# A minibinder for a proline-bearing surface of an actinomycete protein

A proline set within a helix was the most distinctive residue of this binding site. Its side chain closes back onto the backbone, presenting a rigid, nonpolar ring with no amide hydrogen to donate. It belonged to the target, a WH2 domain-containing protein from Actinomycetes, whose sequence here may represent a single domain.

Target sequence: MAYPDVVALLRTYLLPIVDPVEVVSRVPLPRPDQLVQIRRVGGTELRPVRDQPRVDVFCWAATDPAAWTLADLVRRSVHALAGTVLLGPTVYRVDETLGPRSLDDPPTGTPRVWMTFSVSVRADDAIAR

Starting minibinder, 63 residues: DSIRELLRFFQTLYENQARENPGAAELVRKYKRRLRRLARRARSRSEFYRQAAKLFARFLQEQ

Co-folded model of the target and the binder:
């Protein structure tokens, strides 16, 4: 059984929440003023039906306050997923492995808030059957 | 029923919020009522999903 694509599921979940802010893996050209970027940066596989991906989330904005406002919304939205069935897999735990912190984009100086989650998932029983 | 499954998903999101923040219980009840109305009126799964997610975002910002 293939593990669910947690980045794709998080994107689908967050898009309407942060609308009209885009949710992407790669920064588009031209870069919008506000952006949520999600990247899988690792994770631990636990048995065939469980996975614990680690994802980086960067919340870009034109100003520090706007980046923190966006990051707060994203952070609370991701934590709310614990104990839910997210479009297939069960999310049984969300851990914040790195809390939100400012990390301006080095080439441009653009404000960003960076956070990292470990999102523990189990494949849906309907899929496993 | 996929709308029913999404309704349960968003209800769980709200219930988690009430558990994490007992002071938000009244606001959670208000938004859960709105969520149920959205589910009754939605013409498609994707329409309900977008509307319900925007409603949840508003709840988080009001909190």
């Amino acid at each position: 059984m293939a593990y669910p694509d947690v980045v794709a599921l998080l994107r689908t979940y967050l898009l309407p929440i942060v609308d009209p802010v885009e949710v992407v893996s790669r920064v588009p050209l031209p870069r919008p003023d506000q952006l949520v970027q999600i990247r899988r940066v690792g994770g631990t596989e636990l048995r065939p039906v469980r996975d614990q991906p680690r994802v980086d989330v960067f919340c870009w904005a034109a100003t520090d306050p706007a980046a923190w406002t966006l990051a707060d919304l994203v952070r609370r939205s991701v934590h709310a997923l614990a104990g839910t069935v997210l479009l297939g897999p069960t999310v049984y735990r969300v851990d914040e492995t790195l809390g939100p912190r400012s990390l301006d984009d080095p080439p441009t100086g653009t404000p960003r808030v960076w956070m990292t989650f470990s999102v523990s998932v189990r494949a849906d029983d309907a899929i496993a059957r | 029923d996929s709308i029913r499954e999404l309704l349960r998903f968003f209800q769980t999101l709200y219930e988690n919020q009430a558990r994490e923040n007992p002071g938000a219980a009244e606001l959670v009840r208000k938004y859960k009522r709105r969520l149920r109305r959205l589910a009754r009126r939605a013409r498609s799964r994707s329409e309900f999903y977008r509307q319900a997610a925007k409603l949840f975002a508003r709840f988080l910002q009001e909190q």

No binder described here was made or assayed, and all structures and binding effects are computed predictions.

On the target, Thr12, Tyr13, Pro16 and Ile17 formed one helical stretch, with Asp19 in the loop beyond. A second stretch carried Leu73, Arg76, Ser77, Ala80 and Leu81, then ran through Ala82 into a short strand and loop that included Thr84, Val85, Leu86 and Leu87. The binder met this surface with its first and third helices. Each step changed the current lead, the best design up to that point, and was compared with it.

## Step 1: F9Y and F56L

Variant F9Y/F56L, modelled against the target, showed a large loss in predicted affinity. Binder Phe9, in the first helix, had packed against target Tyr13, Leu81, Thr84, Val85 and Leu86, while Phe56, in the third, lay on target Ala80. The variant could not be placed reliably. A hydroxyl may have been costly in so nonpolar a patch, or leucine may have covered Ala80 poorly, but the two effects could not be separated.

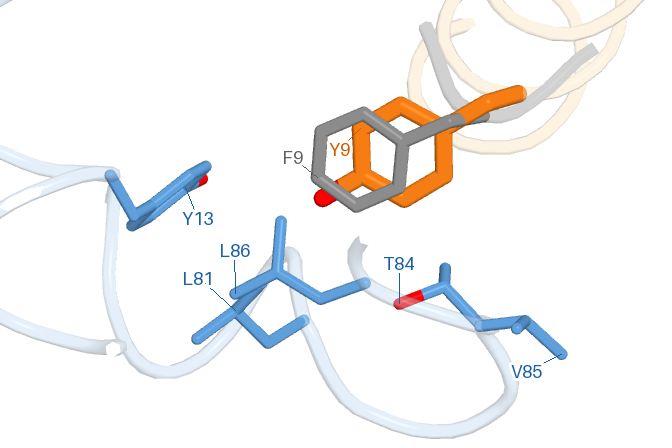
F9Y beside target Tyr13, Leu81, Thr84, Val85 and Leu86, with the old side chain gray, the new one orange and the target's residues blue. The close-ups each come from a single predicted structure, whose polar contacts are dashed; a bond that most other predictions lack is treated as absent in the text.

## Step 2: R50T

For R50T, predicted binding moved neither up nor down appreciably. Arginine and threonine at this third-helix position both merely grazed target Pro16, although neighboring binder Tyr49 lost its packing on that ring. The long, charged side chain apparently contributed little, and the starting design remained the current lead.

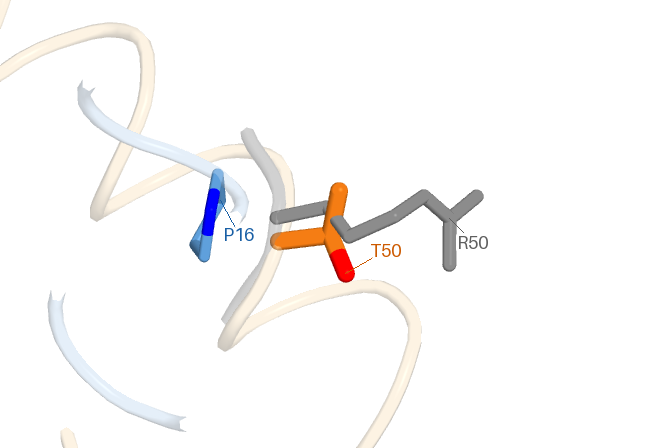
R50T near target Pro16.

## Step 3: A57Y

With A57Y applied, binding was predicted to be greatly reduced. Binder Ala57 had rested its methyl group on target Ile17, and the tyrosine variant had no dependable bound arrangement. Where an alanine already reaches the opposing surface, an aromatic ring probably has no room unless the third helix moves away.

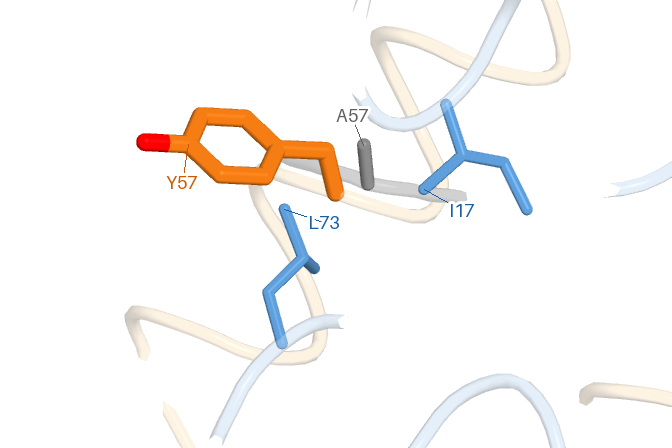
A57Y with target Ile17 and Leu73.

## Step 4: R50K and K54E

Introducing R50K and K54E decreased the binder's predicted affinity. Lys50 stayed at the fringe of target Pro16, as arginine had. Binder Lys54 had packed against target Asp19 and formed a salt bridge with it, whereas Glu54 brought a negative charge close to that carboxylate. Repulsion was the likelier cause, given the earlier tolerance at position 50, though K54E was not tried alone.

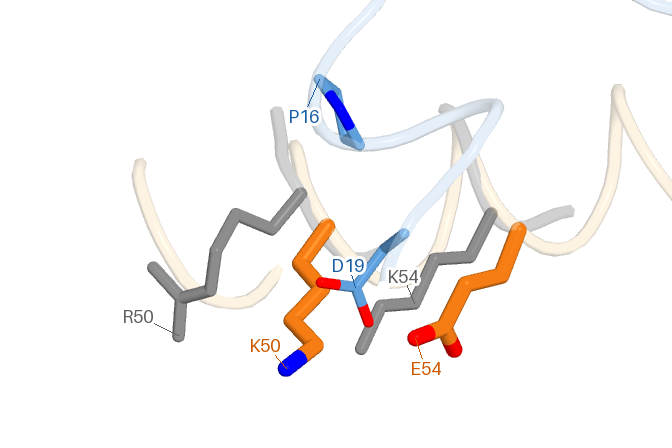
K54E and R50K with target Pro16 and Asp19.

## Step 5: Y49M and A57L

Variant Y49M/A57L suffered a large loss in computed affinity. Binder Tyr49 had packed on target Thr12 and Pro16 and hydrogen-bonded to the backbone at Thr12 and Tyr13. No trustworthy complex emerged to show what replaced these contacts. Methionine lacks both ring and hydroxyl, while leucine again added bulk where Ala57 had met target Ile17, so either change could have been responsible.

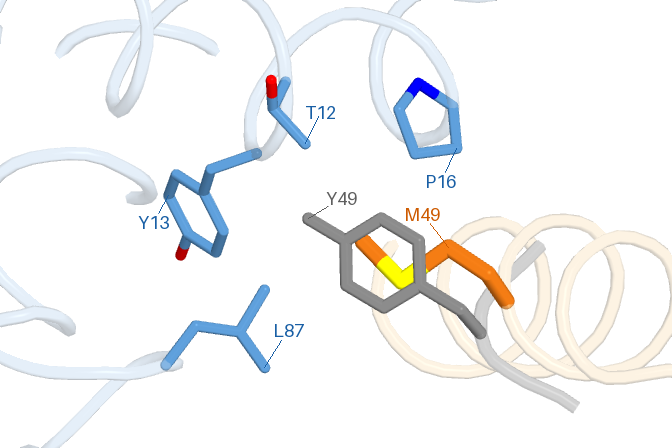
Y49M with target Thr12, Tyr13, Pro16 and Leu87.

## Step 6: A53G

For A53G, the direction of predicted binding was sharply upward. Binder Ala53, in the third helix, had packed directly on target Pro16, but Gly53 only brushed Pro16 and Ile17. Glycine usually costs helix stability, yet it can let two helices approach closely, and the methyl group may have been acting as a spacer against the rigid proline.

In keeping with that reading, the variant showed a backbone-to-backbone hydrogen bond between binder Lys54 and target Pro16. A53G was carried forward into the current lead.

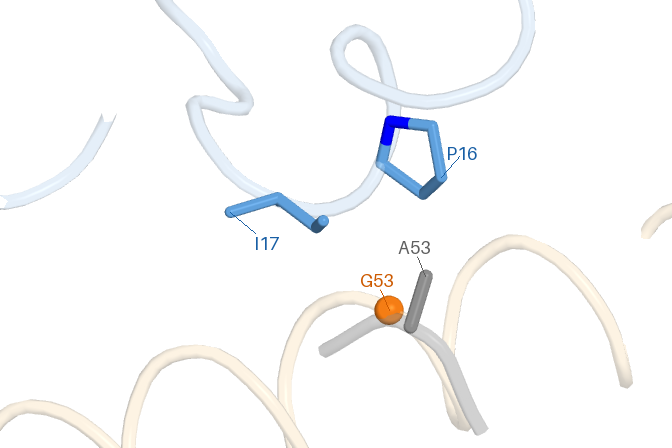
A53G opposite target Pro16 and Ile17.

## Step 7: D1Q and K54R

With D1Q and K54R applied, predicted binding was enhanced. At the binder's N-terminus, Asp1 had scarcely reached target Leu87, whereas Gln1 packed against it. A longer, neutral side chain plausibly suited a leucine better than a carboxylate did. Binder Arg54 retained the backbone hydrogen bond to target Pro16 but lacked lysine's salt bridge to Asp19 in this model. Neither change could be credited alone, and both entered the current lead.

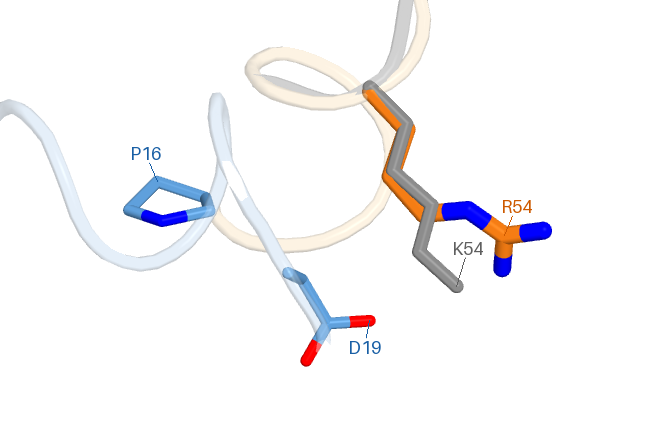
K54R with target Pro16 and Asp19.

## Step 8: T12N and E47Q

Introducing T12N and E47Q left predicted affinity essentially unchanged. The binder's Thr12, in the first helix, had packed on target Thr84, and asparagine made no persistent contact in its place. Binder position 47 had no stable partner on the target as either glutamate or glutamine. The Thr84 contact therefore seemed dispensable, and the pair was not retained.

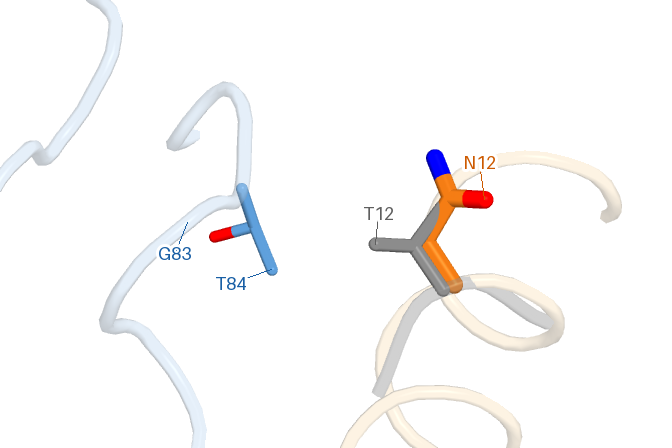
T12N near target Gly83 and Thr84.

## Step 9: F9I and F56Y

Variant F9I/F56Y gave a large drop in modelled affinity, with no credible placement on the target. In the current lead, binder Phe9 still occupied the patch around target Tyr13 and Leu81, and Phe56 lay against both Ile17 and Ala80. Isoleucine offered less reach, while tyrosine brought a polar group toward nonpolar partners. As in step 1, both phenylalanines had changed together, leaving their shares uncertain.

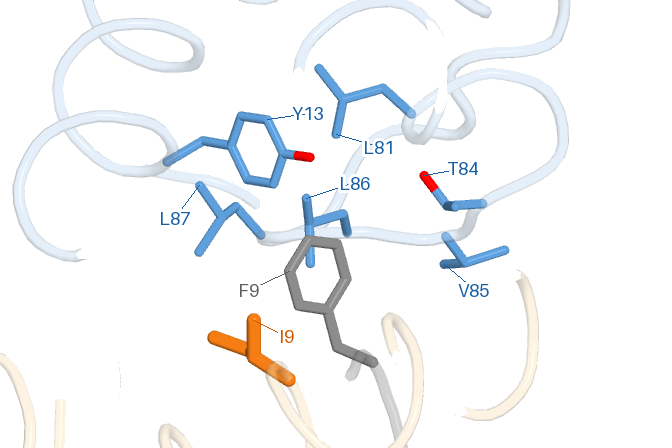
F9I with target Tyr13, Leu81 and Thr84 through Leu87.

## Step 10: Y49F and R54K

For Y49F with R54K, predicted binding held about level. Binder Phe49 kept the packing on target Thr12 and Pro16 but could not hydrogen-bond to the Thr12 backbone. Lys54 exchanged the backbone bond with Pro16 for packing and a salt bridge at target Asp19, and binder Phe56 lost contact with Ile17. These trades appeared to balance, and the current lead stood.

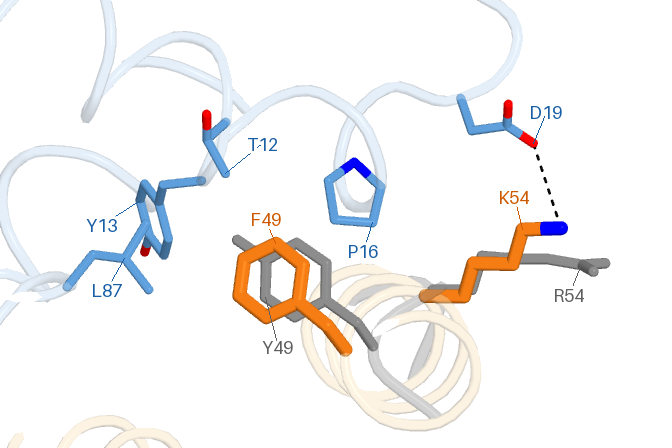
Y49F and R54K with target Thr12, Tyr13, Pro16, Asp19 and Leu87.

## Step 11: Y49F

With Y49F applied alone, binding was predicted to be maintained. The ring still packed on target Thr12 and Pro16, and losing the hydrogen bond had no evident cost, perhaps because such a bond only repays the removal of water from its partners. The change was not adopted at this step. Read with step 10, the result suggested that lysine and arginine served similarly at binder position 54, pointing tentatively to Gln1 for the gain in step 7.

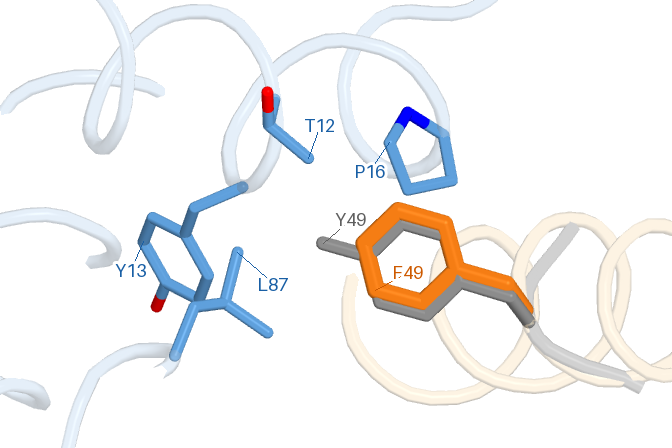
Y49F with target Thr12, Tyr13, Pro16 and Leu87.

## Step 12: L13F and F56L

Introducing L13F and F56L greatly decreased predicted affinity. Binder Leu13 had packed on target Tyr13 and Ala80, and Phe56 on Ile17 and Ala80, so the two helices converged on one small alanine. The swap preserved composition but yielded no reliable complex. Shape at each position evidently mattered more than total hydrophobicity, although the fault could have lain with either change.

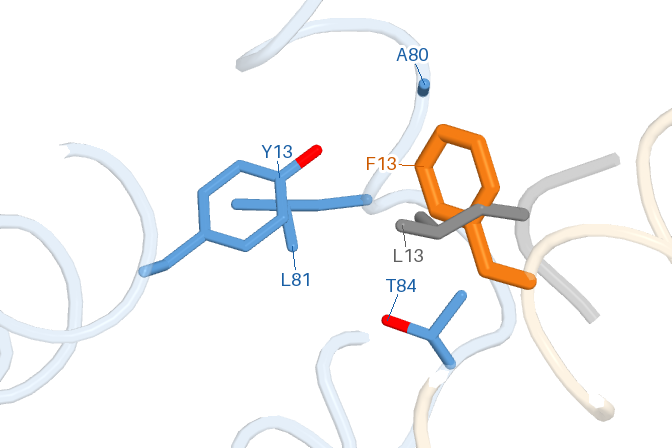
L13F with target Tyr13, Ala80, Leu81 and Thr84.

## Step 13: G53L and R54T

Variant G53L/R54T showed a large loss in predicted affinity. Unlike glycine, binder Leu53 packed on target Tyr13, Pro16 and Ile17, while Thr54 lost the backbone bond to Pro16 and only skimmed it. Binder Asn16 gained a hydrogen bond to the target's Ala80 backbone, but Leu13 lost target Tyr13, Tyr49 lost Pro16, and Phe56 lost Ile17.

The leucine probably acted as a wedge, making its own contacts at its neighbors' expense. That agreed with step 6, though removing the positive charge at position 54 may also have contributed.

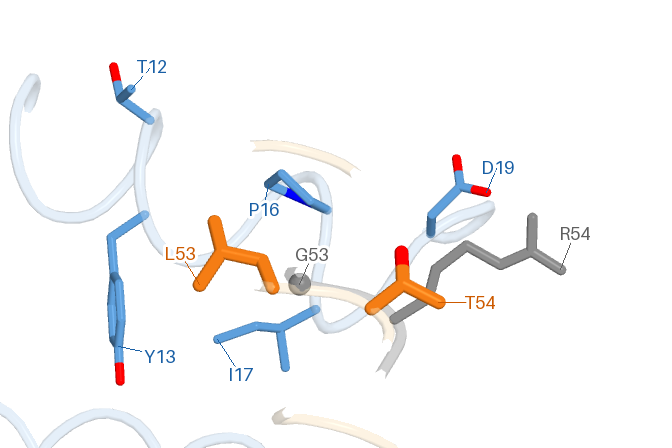
G53L and R54T with target Thr12, Tyr13, Pro16, Ile17 and Asp19.

## Step 14: Y49F and A57G

For Y49F with A57G, predicted binding moved upward. Binder Phe49 again kept its packing on target Thr12 and Pro16 without the hydrogen bond. Ala57 had packed on target Ile17 and Leu73, which Gly57 touched only lightly. Elsewhere, binder Gln61 gained packing on Leu73, and Asn16 bonded to the Ala80 backbone.

Because Y49F alone had been neutral in the same background, the gain most likely came from A57G. Positions 53 and 57 lie one helical turn apart, and two glycines may have made a flat face that seated more closely. Both changes joined the current lead.

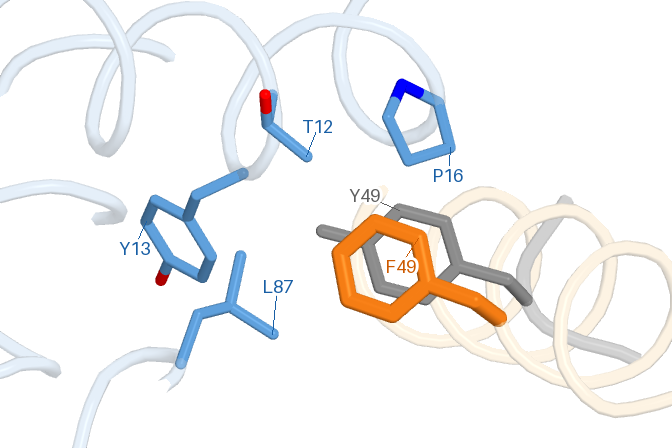
Y49F with target Thr12, Tyr13, Pro16 and Leu87.

## Step 15: L60F

With L60F applied, predicted binding stayed about the same. Both side chains, late in the third helix, packed on target Leu73, Arg76 and Ser77, and the binder's backbone kept its hydrogen bond to Arg76. Binder Gln63 gained a bond to Arg76, while Asn16 lost its bond to Ala80 and Gln61 its packing on Leu73. There seemed to be room for a ring but no reward, and Leu60 was kept.

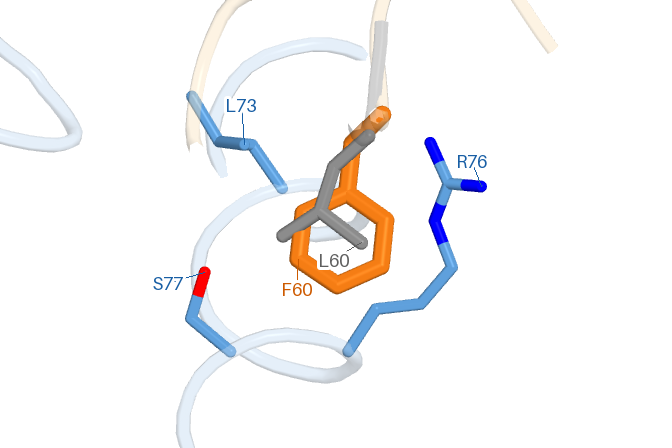
L60F with target Leu73, Arg76 and Ser77.

## Step 16: F9I and F49W

Introducing F9I and F49W left computed affinity roughly unchanged. Binder Ile9 gave up the entire patch held by Phe9 and packed only on target Leu87. Trp49 kept target Thr12 and Pro16, reached Leu87 and hydrogen-bonded to the Thr12 backbone. Binder Leu13 picked up Thr84, and Asn16 lost its bond to Ala80.

The larger indole may have offset the smaller residue at position 9. This tolerance also cast suspicion on F56Y in step 9, although the background had since changed. The current lead was retained.

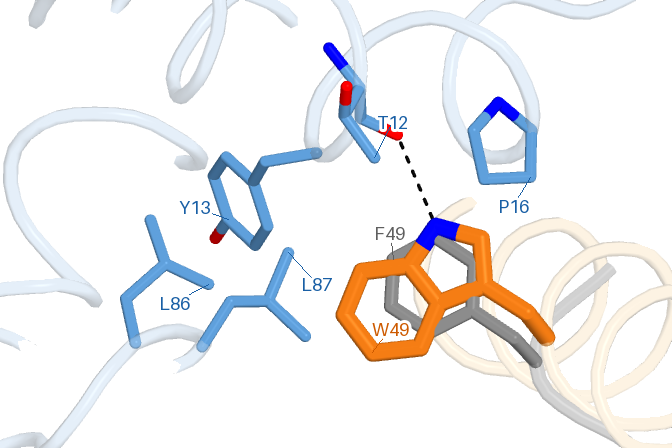
F49W with target Thr12, Tyr13, Pro16, Leu86 and Leu87.

## Step 17: L13W and R50M

Variant L13W/R50M showed a steep fall in predicted affinity. Binder Leu13 had packed on target Tyr13, Ala80 and Leu81, of which tryptophan kept only Ala80. Binder Phe9 also lost Tyr13 and Leu81, and Gln1 lost Leu87. Met50 packed on target Pro16, which arginine had only grazed, Arg54 did likewise, and Phe49 reached Leu86. Since the losses clustered at the binder's N-terminal end, the indole may have levered the first helix away, though it was not tried alone.

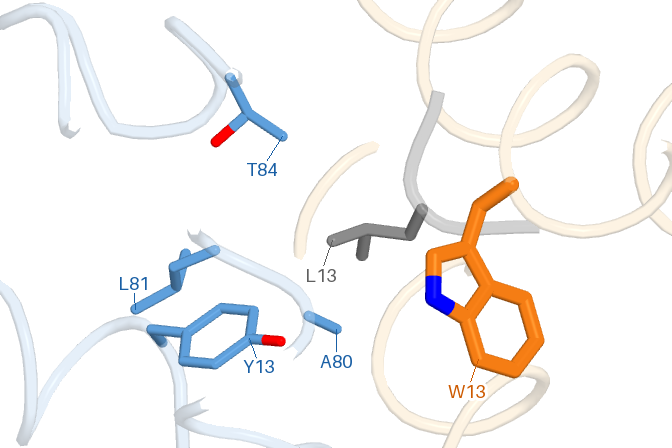
L13W with target Tyr13, Ala80, Leu81 and Thr84.

## Step 18: R54L and L60E

For R54L with L60E, predicted binding went sharply downward, and no bound arrangement could be trusted. In the current lead, binder Arg54 had packed on target Asp19 and formed a salt bridge with it, a bond leucine could not supply. Glutamate at binder position 60 might have paired with target Arg76, but it replaced a leucine that also covered Leu73 and Ser77. Either the lost charge or the lost nonpolar packing could have explained the result.

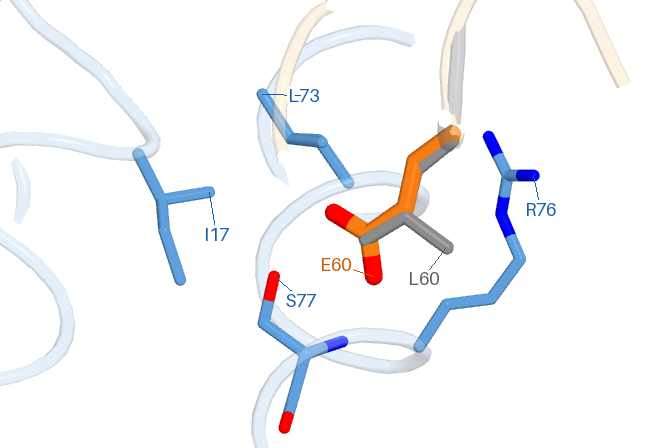
L60E laid onto the earlier design's pose, with target Ile17, Leu73, Arg76 and Ser77.

## The resulting design

The best design was the one from step 14, carrying D1Q, Y49F, A53G, K54R and A57G. Its predicted binding was far better than that of the starting design, and its interface was modelled with confidence.

Final sequence: QSIRELLRFFQTLYENQARENPGAAELVRKYKRRLRRLARRARSRSEFFRQAGRLFGRFLQEQ

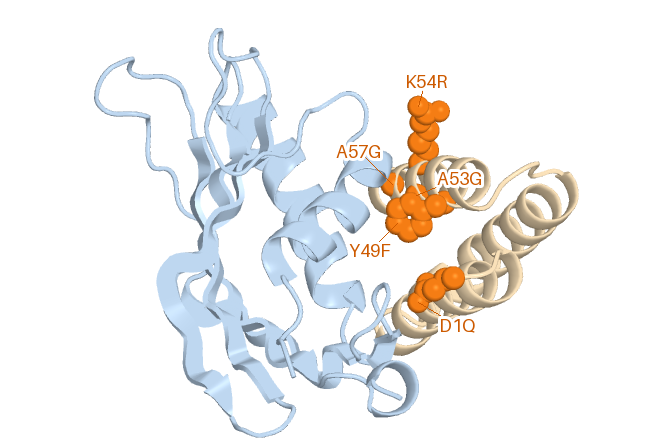
The whole final complex, with the target pale blue, the binder pale orange and the side chains that differ from the start as orange spheres.

## What the target wanted from a binder

Above all, the predictions favored a flat third helix, with glycine at binder positions 53 and 57 facing target Pro16, Ile17 and Leu73. Every variant with a bulky residue at either position fared much worse.

Around that face, they favored fitted nonpolar side chains: Phe9 on the patch around target Tyr13 and Leu81, Leu13 on Tyr13, Ala80 and Leu81, and Phe56 on Ile17 and Ala80. Position 49 suited an aromatic ring against target Thr12 and Pro16, with no need for a hydroxyl, and position 60 accepted leucine or phenylalanine. Isoleucine at position 9 was tolerated only in the variant with Trp49.

At the rim, the models favored arginine or lysine at binder position 54 near target Asp19, and tentatively glutamine at position 1 beside Leu87. Binder Asn16, never varied, bonded to the target backbone at Ala80 and Ala82, while positions 12, 47 and 50 appeared permissive.

Besides bulk on the flat face, the predictions argued against aromatic rings at position 13, replacement of Phe56, loss of the positive charge at 54 and an acid at 60, though each of these was seen only alongside a second change.